Mutations in a nanobody designed against a CheX-like domain protein

The target was a chemotaxis phosphatase CheX-like domain-containing protein from Micrococcales.

Target sequence: MQLLSDDVAAIVQEVWSSMLGLDIEPIGETEGVTGQAIAGSVGVTGASDCLIALEMTVDTAKLVGATMFMMGLDEVSMGDVTDAVGELTNMIGGNIKSLLPEPSTLSLPVVAQGEPPTMKVIGGETILAQGFACGDGRVSVTVWNRQVK

Starting nanobody, numbered sequentially rather than by an antibody scheme: EVQLVESGGGVVQPGGSLRLSCAASGFTFSSYAMHWVRQAPGKGPEWVSSIFGLRGRTLYADSVKGRFTISRDNSKNTLYLQMNSLRPEDTALYYCARTDLGFIPLNGGELKADYSSQGTLVTVSS

Here is the predicted structure of the unmutated complex.
């Protein structure tokens, strides 16, 4: 089975709607977010072997955390933001995994903050990269084939 | 196929307790937020509580905060609701639901579960 950008876009839109009650729109294959960002990643291993990363600007992540946990923006800690990005990465990863050959397992998310690009797969190749707009914010999802020798 | 099967309803006196369970199958349970929703006779659905898949963060409607506890066991694909200090106004059909957070409690929003269980009746009466 092949993973398509439209599949990833549909998954992200459903997760945003279902978890956040927010609209998010695909805006094509853009370079990742700029400025300070936070990213979550999960691996799929087994019959499928890939890495999935969700990246967004810190301000977007704060809005996500506040929305997801029903908090005020002034109340959101970076711990809350980390939890929210982790939860979204877990949800997106699980939905993508459901489209991939079984049996496979989903790893626990790893969350990192820094300047983009925050992640790169050694020896792998990019399967897809999809950009999104959420209000004025930017989000990206990247999937790499992991190739282990 | 996705299935959600709940149990644990019954009749209890005010101040009593009940524990509801919801067995899930057909999807990666740990990747989904799970919800309890209730519907009192003649009223629309009311969101009760939610729990996230990864770190188990919880959210509660104000009407149940401090009395109800949502939990999950991802190794058993099971969602729970411990209901304590029950009141007659807690009488409702209770069901579990997956993934619909288009229902935002502060807005009194419509429930939009993509999958939900049939429901188990909780009756609180003297």
């Amino acid at each position: 089975m092949q993973l398509l950008s439209d599949d990833v876009a549909a998954i992200v839109q459903e997760v945003w709607s279902s978890m956040l009650g927010l609209d998010i729109e695909p805006i094509g294959e853009t370079e990742g977010v700029t400025g300070q960002a936070i990213a979550g990643s999960v691996g799929v291993t087994g019959a499928s072997d890939c890495l999935i990363a969700l990246e967004m600007t810190v301000d977007t992540a704060k809005l996500v955390g506040a929305t997801m946990f029903m908090m005020g923006l002034d109340e959101v800690s970076m711990g809350d933001v980390t939890d929210a990005v982790g939860e979204l990465t877990n949800m997106i990863g699980g939905n993508i995994k459901s489209l991939l050959p079984e049996p496979s397992t989903l790893s626990l998310p790893v969350v990192a903050q820094g300047e983009p690009p925050t992640m790169k797969v050694i020896g792998g190749e990019t399967i897809l990269a999809q950009g999104f707009a959420c209000g004025d914010g930017r989000v990206s999802v990247t999937v790499w084939n992991r190739q282990v020798k | 196929e996705v299935q959600l099967v709940e149990s644990g309803g019954g009749v209890v006196q005010p101040g009593g307790s009940l524990r509801l369970s919801c067995a899930a199958s057909g999807f990666t349970f740990s990747s989904y937020a799970m919800h309890w929703v209730r519907q009192a006779p003649g009223k629309g659905p009311e969101w009760v509580s939610s729990i996230f898949g990864l770190r188990g963060r919880t959210l509660y409607a104000d009407s149940v905060k401090g009395r109800f506890t949502i939990s999950r066991d991802n190794s058993k694909n099971t969602l729970y609701l411990q209901m304590n200090s029950l009141r007659p106004e807690d009488t409702a059909l209770y069901y579990c639901a997956r993934t619909d957070l288009g229902f935002i409690p502060l807005n009194g929003g419509e429930l939009k579960a993509d999958y939900s269980s049939q429901g188990t009746l909780v009756t609180v009466s003297s």

All structures, and the effect of every mutation on binding, were computed rather than measured.

Step 1. The nanobody first received F52L/L59F. Its F52 lay against target M19, M68, F69, E87 and M91, and its L59 against target F69 and M70. Predicted affinity fell sharply, and the starting design remained the parent sequence. The variant could not be placed reliably on the target. Leucine may have filled the methionine-rich patch less well than an aromatic ring, but the two mutations were not tested separately.

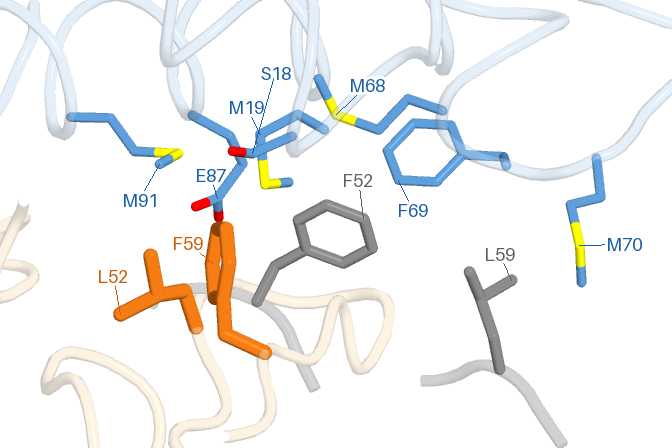
F52L/L59F near target M19, M68, F69 and M70, with old side chains in gray, new ones in orange and target residues in blue. The close-ups each come from a single predicted structure, whose polar contacts are dashed; the text counts only contacts that most of the models share.

Step 2. L54R/R57H replaced a leucine that touched target G86, E87, N90 and P109, and an arginine that rested on target F69 and formed salt bridges with D80 and D83. Computed binding went down, and the pair was dropped. The binder adopted a different orientation, with R54 only grazing target E87 and H57 lying against target M19. Loss of the salt bridges and of the backbone hydrogen bond from position 54 to target E87 probably contributed.

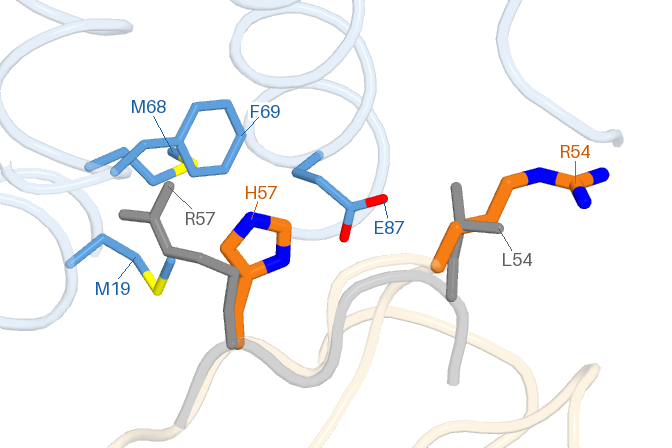
L54R/R57H near target M19, M68, F69 and E87, with the old binder superimposed on the new pose.

Step 3. F52Y added a hydroxyl to the ring that sat among target M19, M68, F69, E87 and M91. The variant was expected to be a much weaker binder and was not kept. No dependable binding arrangement emerged, so the contacts could not explain why so small a change was costly in this sequence.

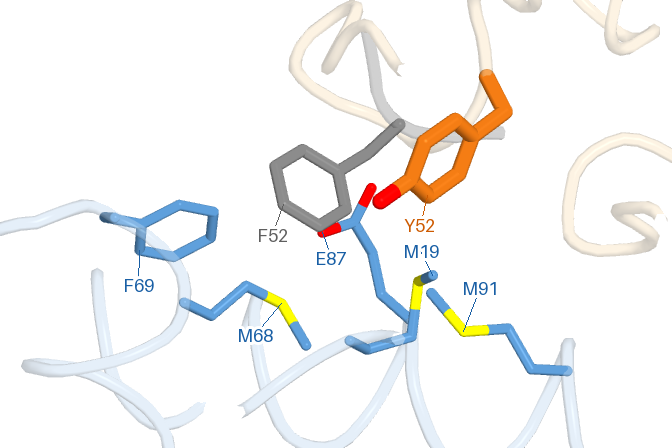
F52Y among target M19, M68, F69, E87 and M91.

Step 4. G53A/L54Y changed neighbors whose backbones both hydrogen-bonded to target E87; the leucine also touched target G86, E87, N90 and P109. The modelled interaction got stronger, and this variant became the parent sequence. Both backbone bonds survived, and Y54 lay across target D83, G86, E87 and P109, although backbone bonds from binder S30 to target N90 and from binder R55 to target E87 were lost. A flat ring may suit the helix surface left open by target G86, but the alanine could also have contributed.

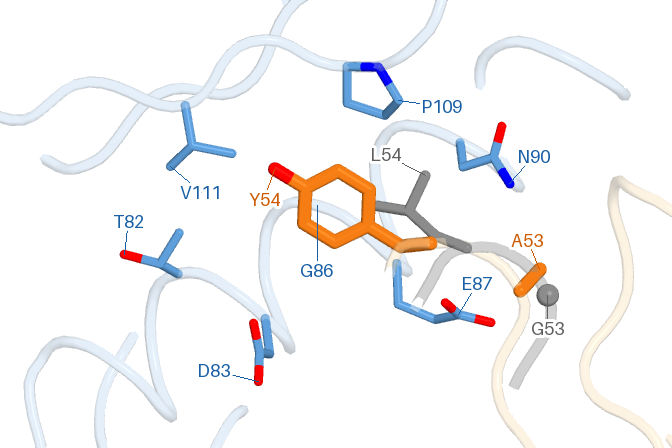
G53A/L54Y beside target D83, G86, E87, N90 and P109.

Step 5. F52W/Y54L enlarged the ring that contacted target M19, M68, F69 and E87, and removed the tyrosine lying over target D83, G86, E87 and P109. Predicted affinity fell, leaving the parent sequence unchanged. The binder shifted, W52 additionally reached target M91, and L54 resumed its original contacts. The result was consistent with a preference for tyrosine at position 54, though the bulk of tryptophan could equally have been responsible.

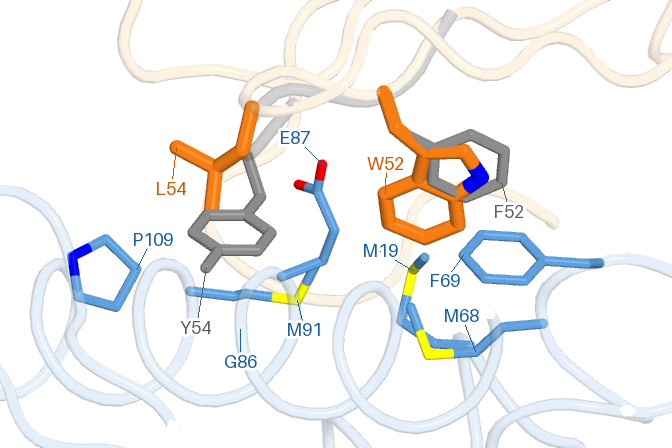
F52W/Y54L with target M19, F69, E87, M91 and P109.

Step 6. In A33R/Y54A, an alanine that only brushed target E87 became arginine, and the tyrosine spanning target D83, G86, E87 and P109 became alanine. The pair was expected to hurt binding and was discarded. In a shifted pose, R33 reached target M19, while A54 kept the backbone bond to target E87 and touched E87, N90 and P109. Either losing the ring or placing a charge beside methionine could have been unfavorable.

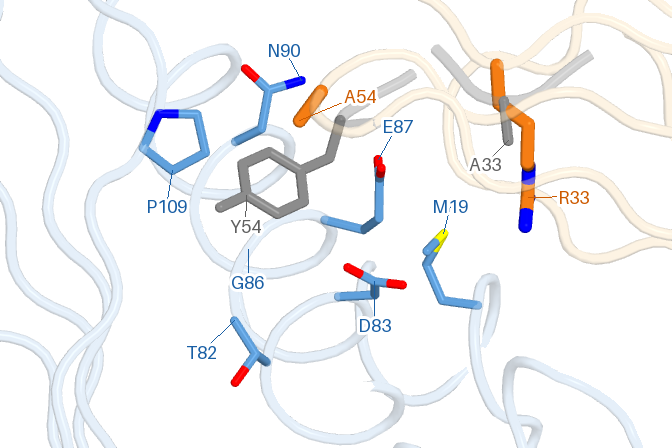
A33R/Y54A with target M19, D83, G86, E87 and P109.

Step 7. Y54H/F103I altered the same tyrosine over target G86 and P109, along with a phenylalanine that had no consistent contact with the target. Computed binding went down steeply, and neither mutation was retained. The complex was too uncertain for new contacts to be assigned. Histidine may have covered the helix less well, or binder F103 may have supported the shape of its own loop.

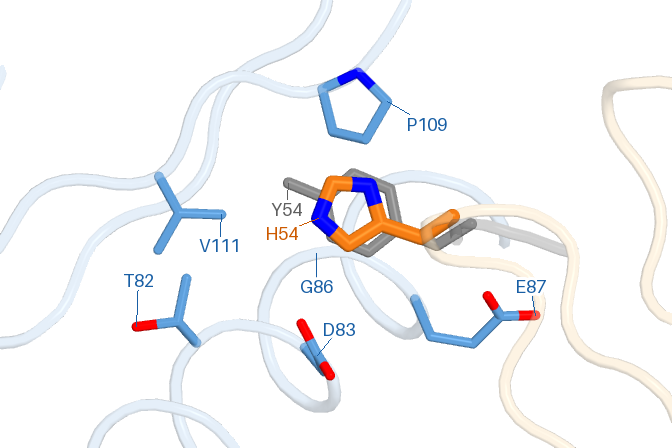
Y54H beside target T82, D83, G86, E87, P109 and V111.

Step 8. A33I/L101G involved two residues with little direct part in the interface: A33 grazed target E87, and L101 had no persistent partner. The modelled interaction got much weaker, so the parent sequence stood. The binder shifted, with I33 against target M19 and M91, and G101 only skimming target V15, S18, M91 and N95. These contacts did not explain the size of the loss; crowding by isoleucine or added flexibility from glycine were possible causes.

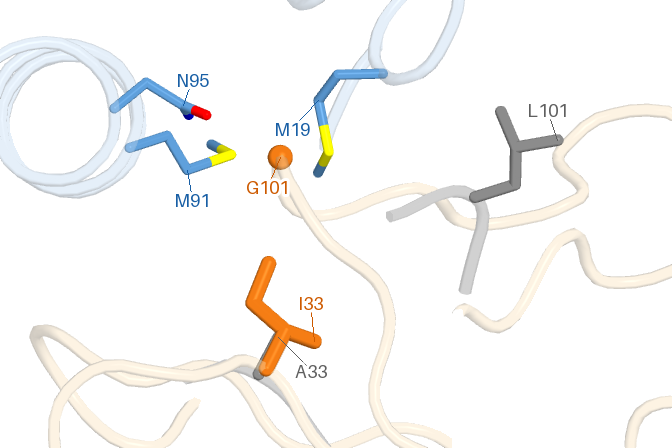
A33I/L101G near target M19, M91 and N95, with the old binder overlaid on the new pose.

Step 9. A33M/F52Y lengthened the alanine near target E87 and added a hydroxyl to the ring contacting target M19, M68, F69 and E87. Predicted affinity stayed about the same, and the pair was not carried forward. M33 touched target M19, and Y52 kept the ring contacts while hydrogen-bonding to the backbone of target M68. The pose shifted and binder Y54 lost contact with target D83, so gains and losses may have cancelled. The contrast with step 3 suggested that the effect of Y52 depended on the surrounding sequence.

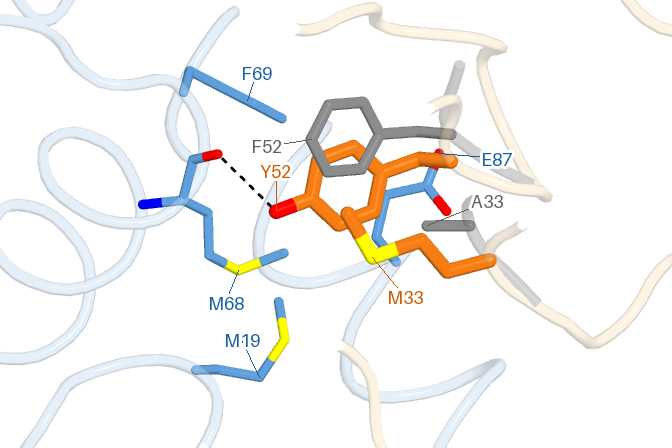
A33M/F52Y with target M19, M68, F69 and E87.

Step 10. R55H/R57K exchanged two arginines: R55 formed a salt bridge with target D83, while R57 paired with target D80 and D83 and leaned on F69. The variant was expected to be a far weaker binder and was set aside. It had no trustworthy placement on the target. Histidine is mostly uncharged and lysine lacks the broad hydrogen-bonding group of arginine, so either may have matched the aspartates poorly.

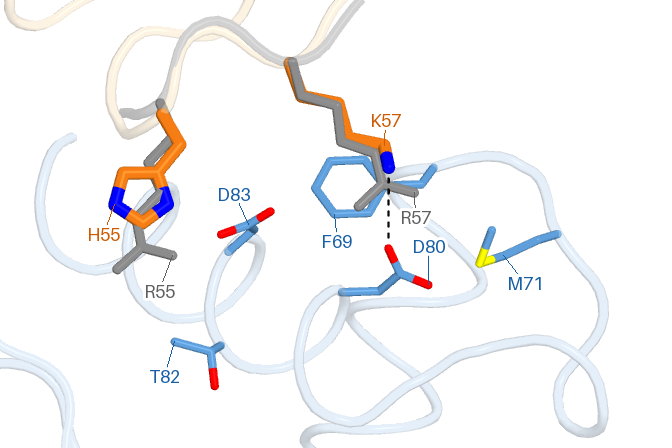
R55H/R57K near target F69, D80, T82 and D83.

Step 11. R57H changed only the arginine that engaged target F69, D80 and D83. Computed binding went down markedly, and the parent sequence was retained. No reliable complex was obtained even with binder R55 intact, which suggested that the acidic patch needed a long, positive side chain at position 57 itself.

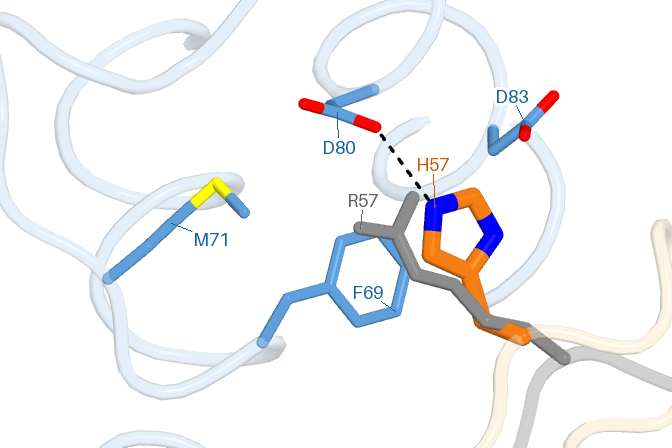
R57H near target F69, M71, D80 and D83.

Step 12. S31F put an aromatic ring in place of a serine that lightly touched target N90 and M91. The modelled interaction was essentially unchanged, and the serine was kept. F31 settled against target G94 and L106, but this added nonpolar contact apparently brought no net benefit.

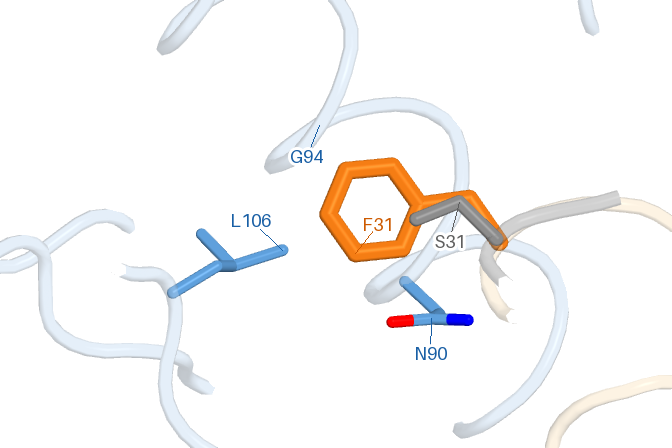
S31F beside target N90, G94 and L106.

Step 13. R57N substituted a short, neutral amide for the arginine that lay on target F69 and bridged to D80 and D83. Predicted affinity fell a long way, and the mutation was rejected. The binding mode was again uncertain. Asparagine can donate hydrogen bonds, but it presumably lacked the reach and charge to stand in for arginine.

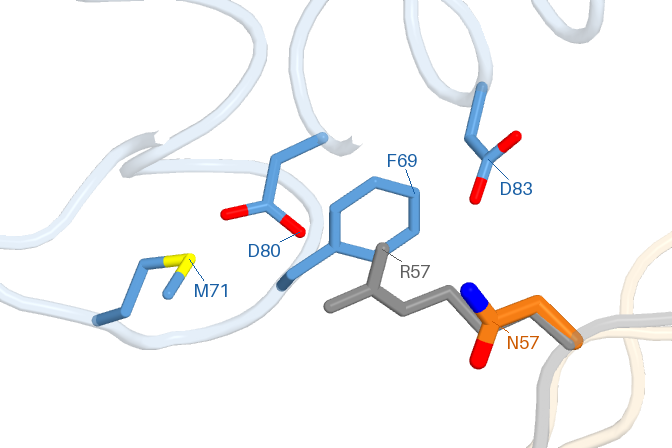
R57N near target F69, M71, D80 and D83, with the variant superimposed on the pose of the parent sequence.

Step 14. F52Y/I104N changed two residues that both touched target M19, with F52 also contacting target M68, F69 and E87. Computed binding went up substantially, making this the new parent sequence. Y52 preserved the ring contacts. N104 stayed against target M19, hydrogen-bonded to its backbone, and made a backbone-to-backbone bond with target S18. Elsewhere, binder Y54 reached target T82, binder L101 met target E14, and the backbone of binder D100 bonded to target N95. Asparagine plausibly anchored its loop at the end of the target helix. F52Y had not been predicted to help in steps 3 or 9, but I104N was never tested alone, so the gain belonged to the pair.

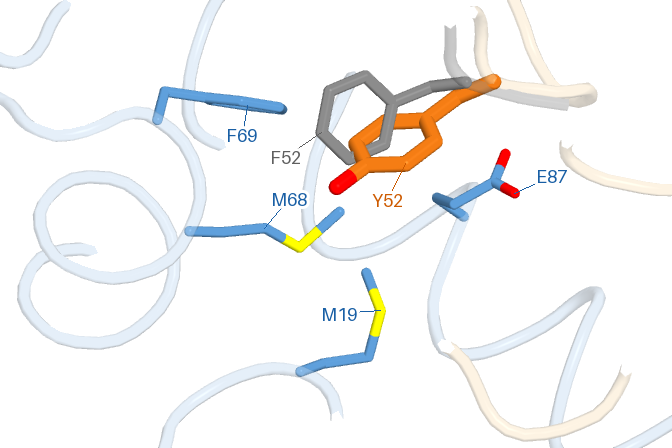
F52Y among target M19, M68, F69 and E87.

Step 15. Y54H/R55Y replaced the tyrosine covering target T82, D83, G86, E87, P109 and V111, and the arginine that touched target T82 and paired with D83. These mutations were expected to hurt binding and were not adopted. H54 kept the backbone bond to target E87 and hydrogen-bonded to target N90, while Y55 took over much of the surface that Y54 had covered. The rearrangement apparently did not make up for the lost salt bridge and the smaller ring at position 54.

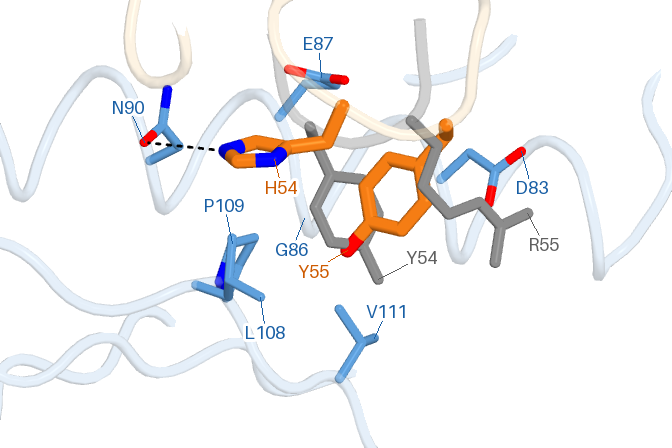
Y54H/R55Y with target D83, G86, E87, N90 and P109.

Step 16. S31Y replaced a serine whose backbone, in the current parent sequence, hydrogen-bonded to target N90. Predicted affinity rose, and the mutation was carried forward. Y31 retained that bond, rested against target L106 and hydrogen-bonded to its backbone, while binder N107 gained contact with target L20. Because phenylalanine had been neutral in step 12, the hydroxyl was a likely source of the gain, although the parent sequences differed.

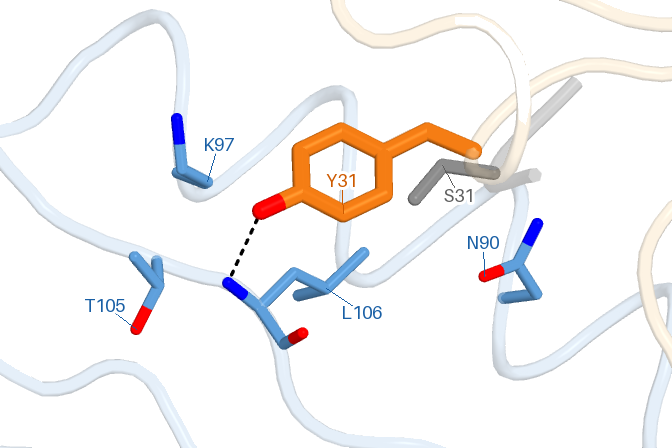
S31Y beside target N90, K97, T105 and L106.

Step 17. L101Y altered a leucine that by now lay against target E14, V15 and N95. Computed binding held roughly level, and the leucine stayed. Y101 touched the same residues, while binder N104 lost its hydrogen bond to the backbone of target M19. The larger side chain seemed to offer little that leucine did not already supply.

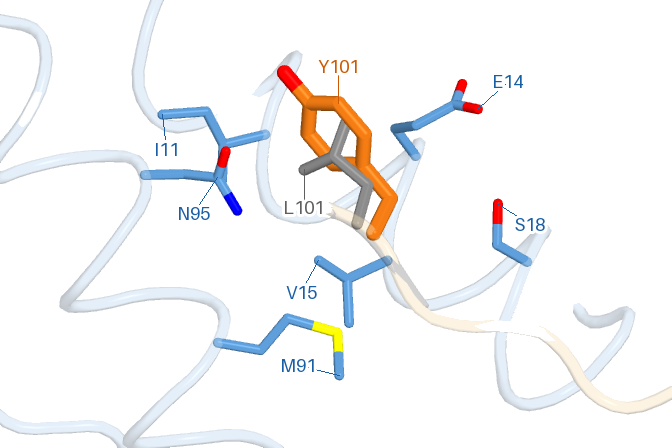
L101Y near target I11, E14, V15, S18 and N95.

The best design was that of step 16, which carried S31Y/F52Y/G53A/L54Y/I104N. It was expected to be a much stronger binder than the starting nanobody, and its interface was modelled with confidence.

Final sequence: EVQLVESGGGVVQPGGSLRLSCAASGFTFSYYAMHWVRQAPGKGPEWVSSIYAYRGRTLYADSVKGRFTISRDNSKNTLYLQMNSLRPEDTALYYCARTDLGFNPLNGGELKADYSSQGTLVTVSS

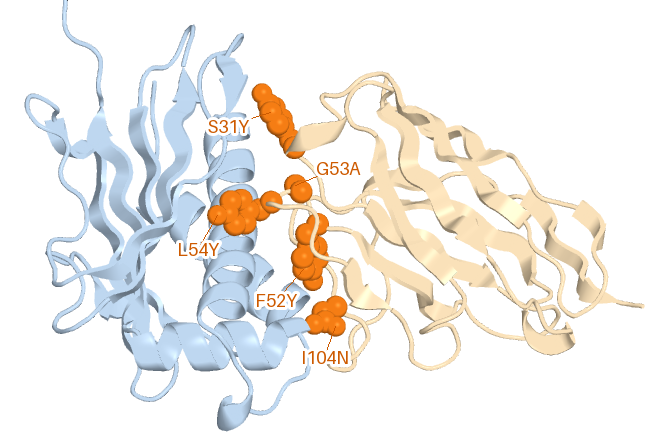
The final complex, with the target in pale blue, the binder in pale orange and side chains that differ from the start as orange spheres.

Overall, the predictions favored arginines at binder positions 55 and 57 facing the acidic patch of target D80 and D83, with the clearest evidence for R57. They favored a phenylalanine-sized ring at position 52 against target M19, M68 and F69, with tyrosine acceptable only in some backgrounds. Tyrosine at position 54, introduced with alanine at 53, suited the surface around target G86 and P109, while both backbones bonded to target E87.

The predictions also favored polar groups able to reach the target's backbone: tyrosine at position 31 for target L106 and, alongside Y52, asparagine at position 104 for target M19 and M68. Leucine was sufficient at position 101 against target E14, V15 and N95. The clearest thing to avoid was a shorter, uncharged residue at position 57. Leucine or tryptophan at 52, replacement of Y54 or R55, arginine or isoleucine at 33, phenylalanine at 59, glycine at 101 and isoleucine at 103 also accompanied weaker predicted binding, although each was tested only as part of a pair.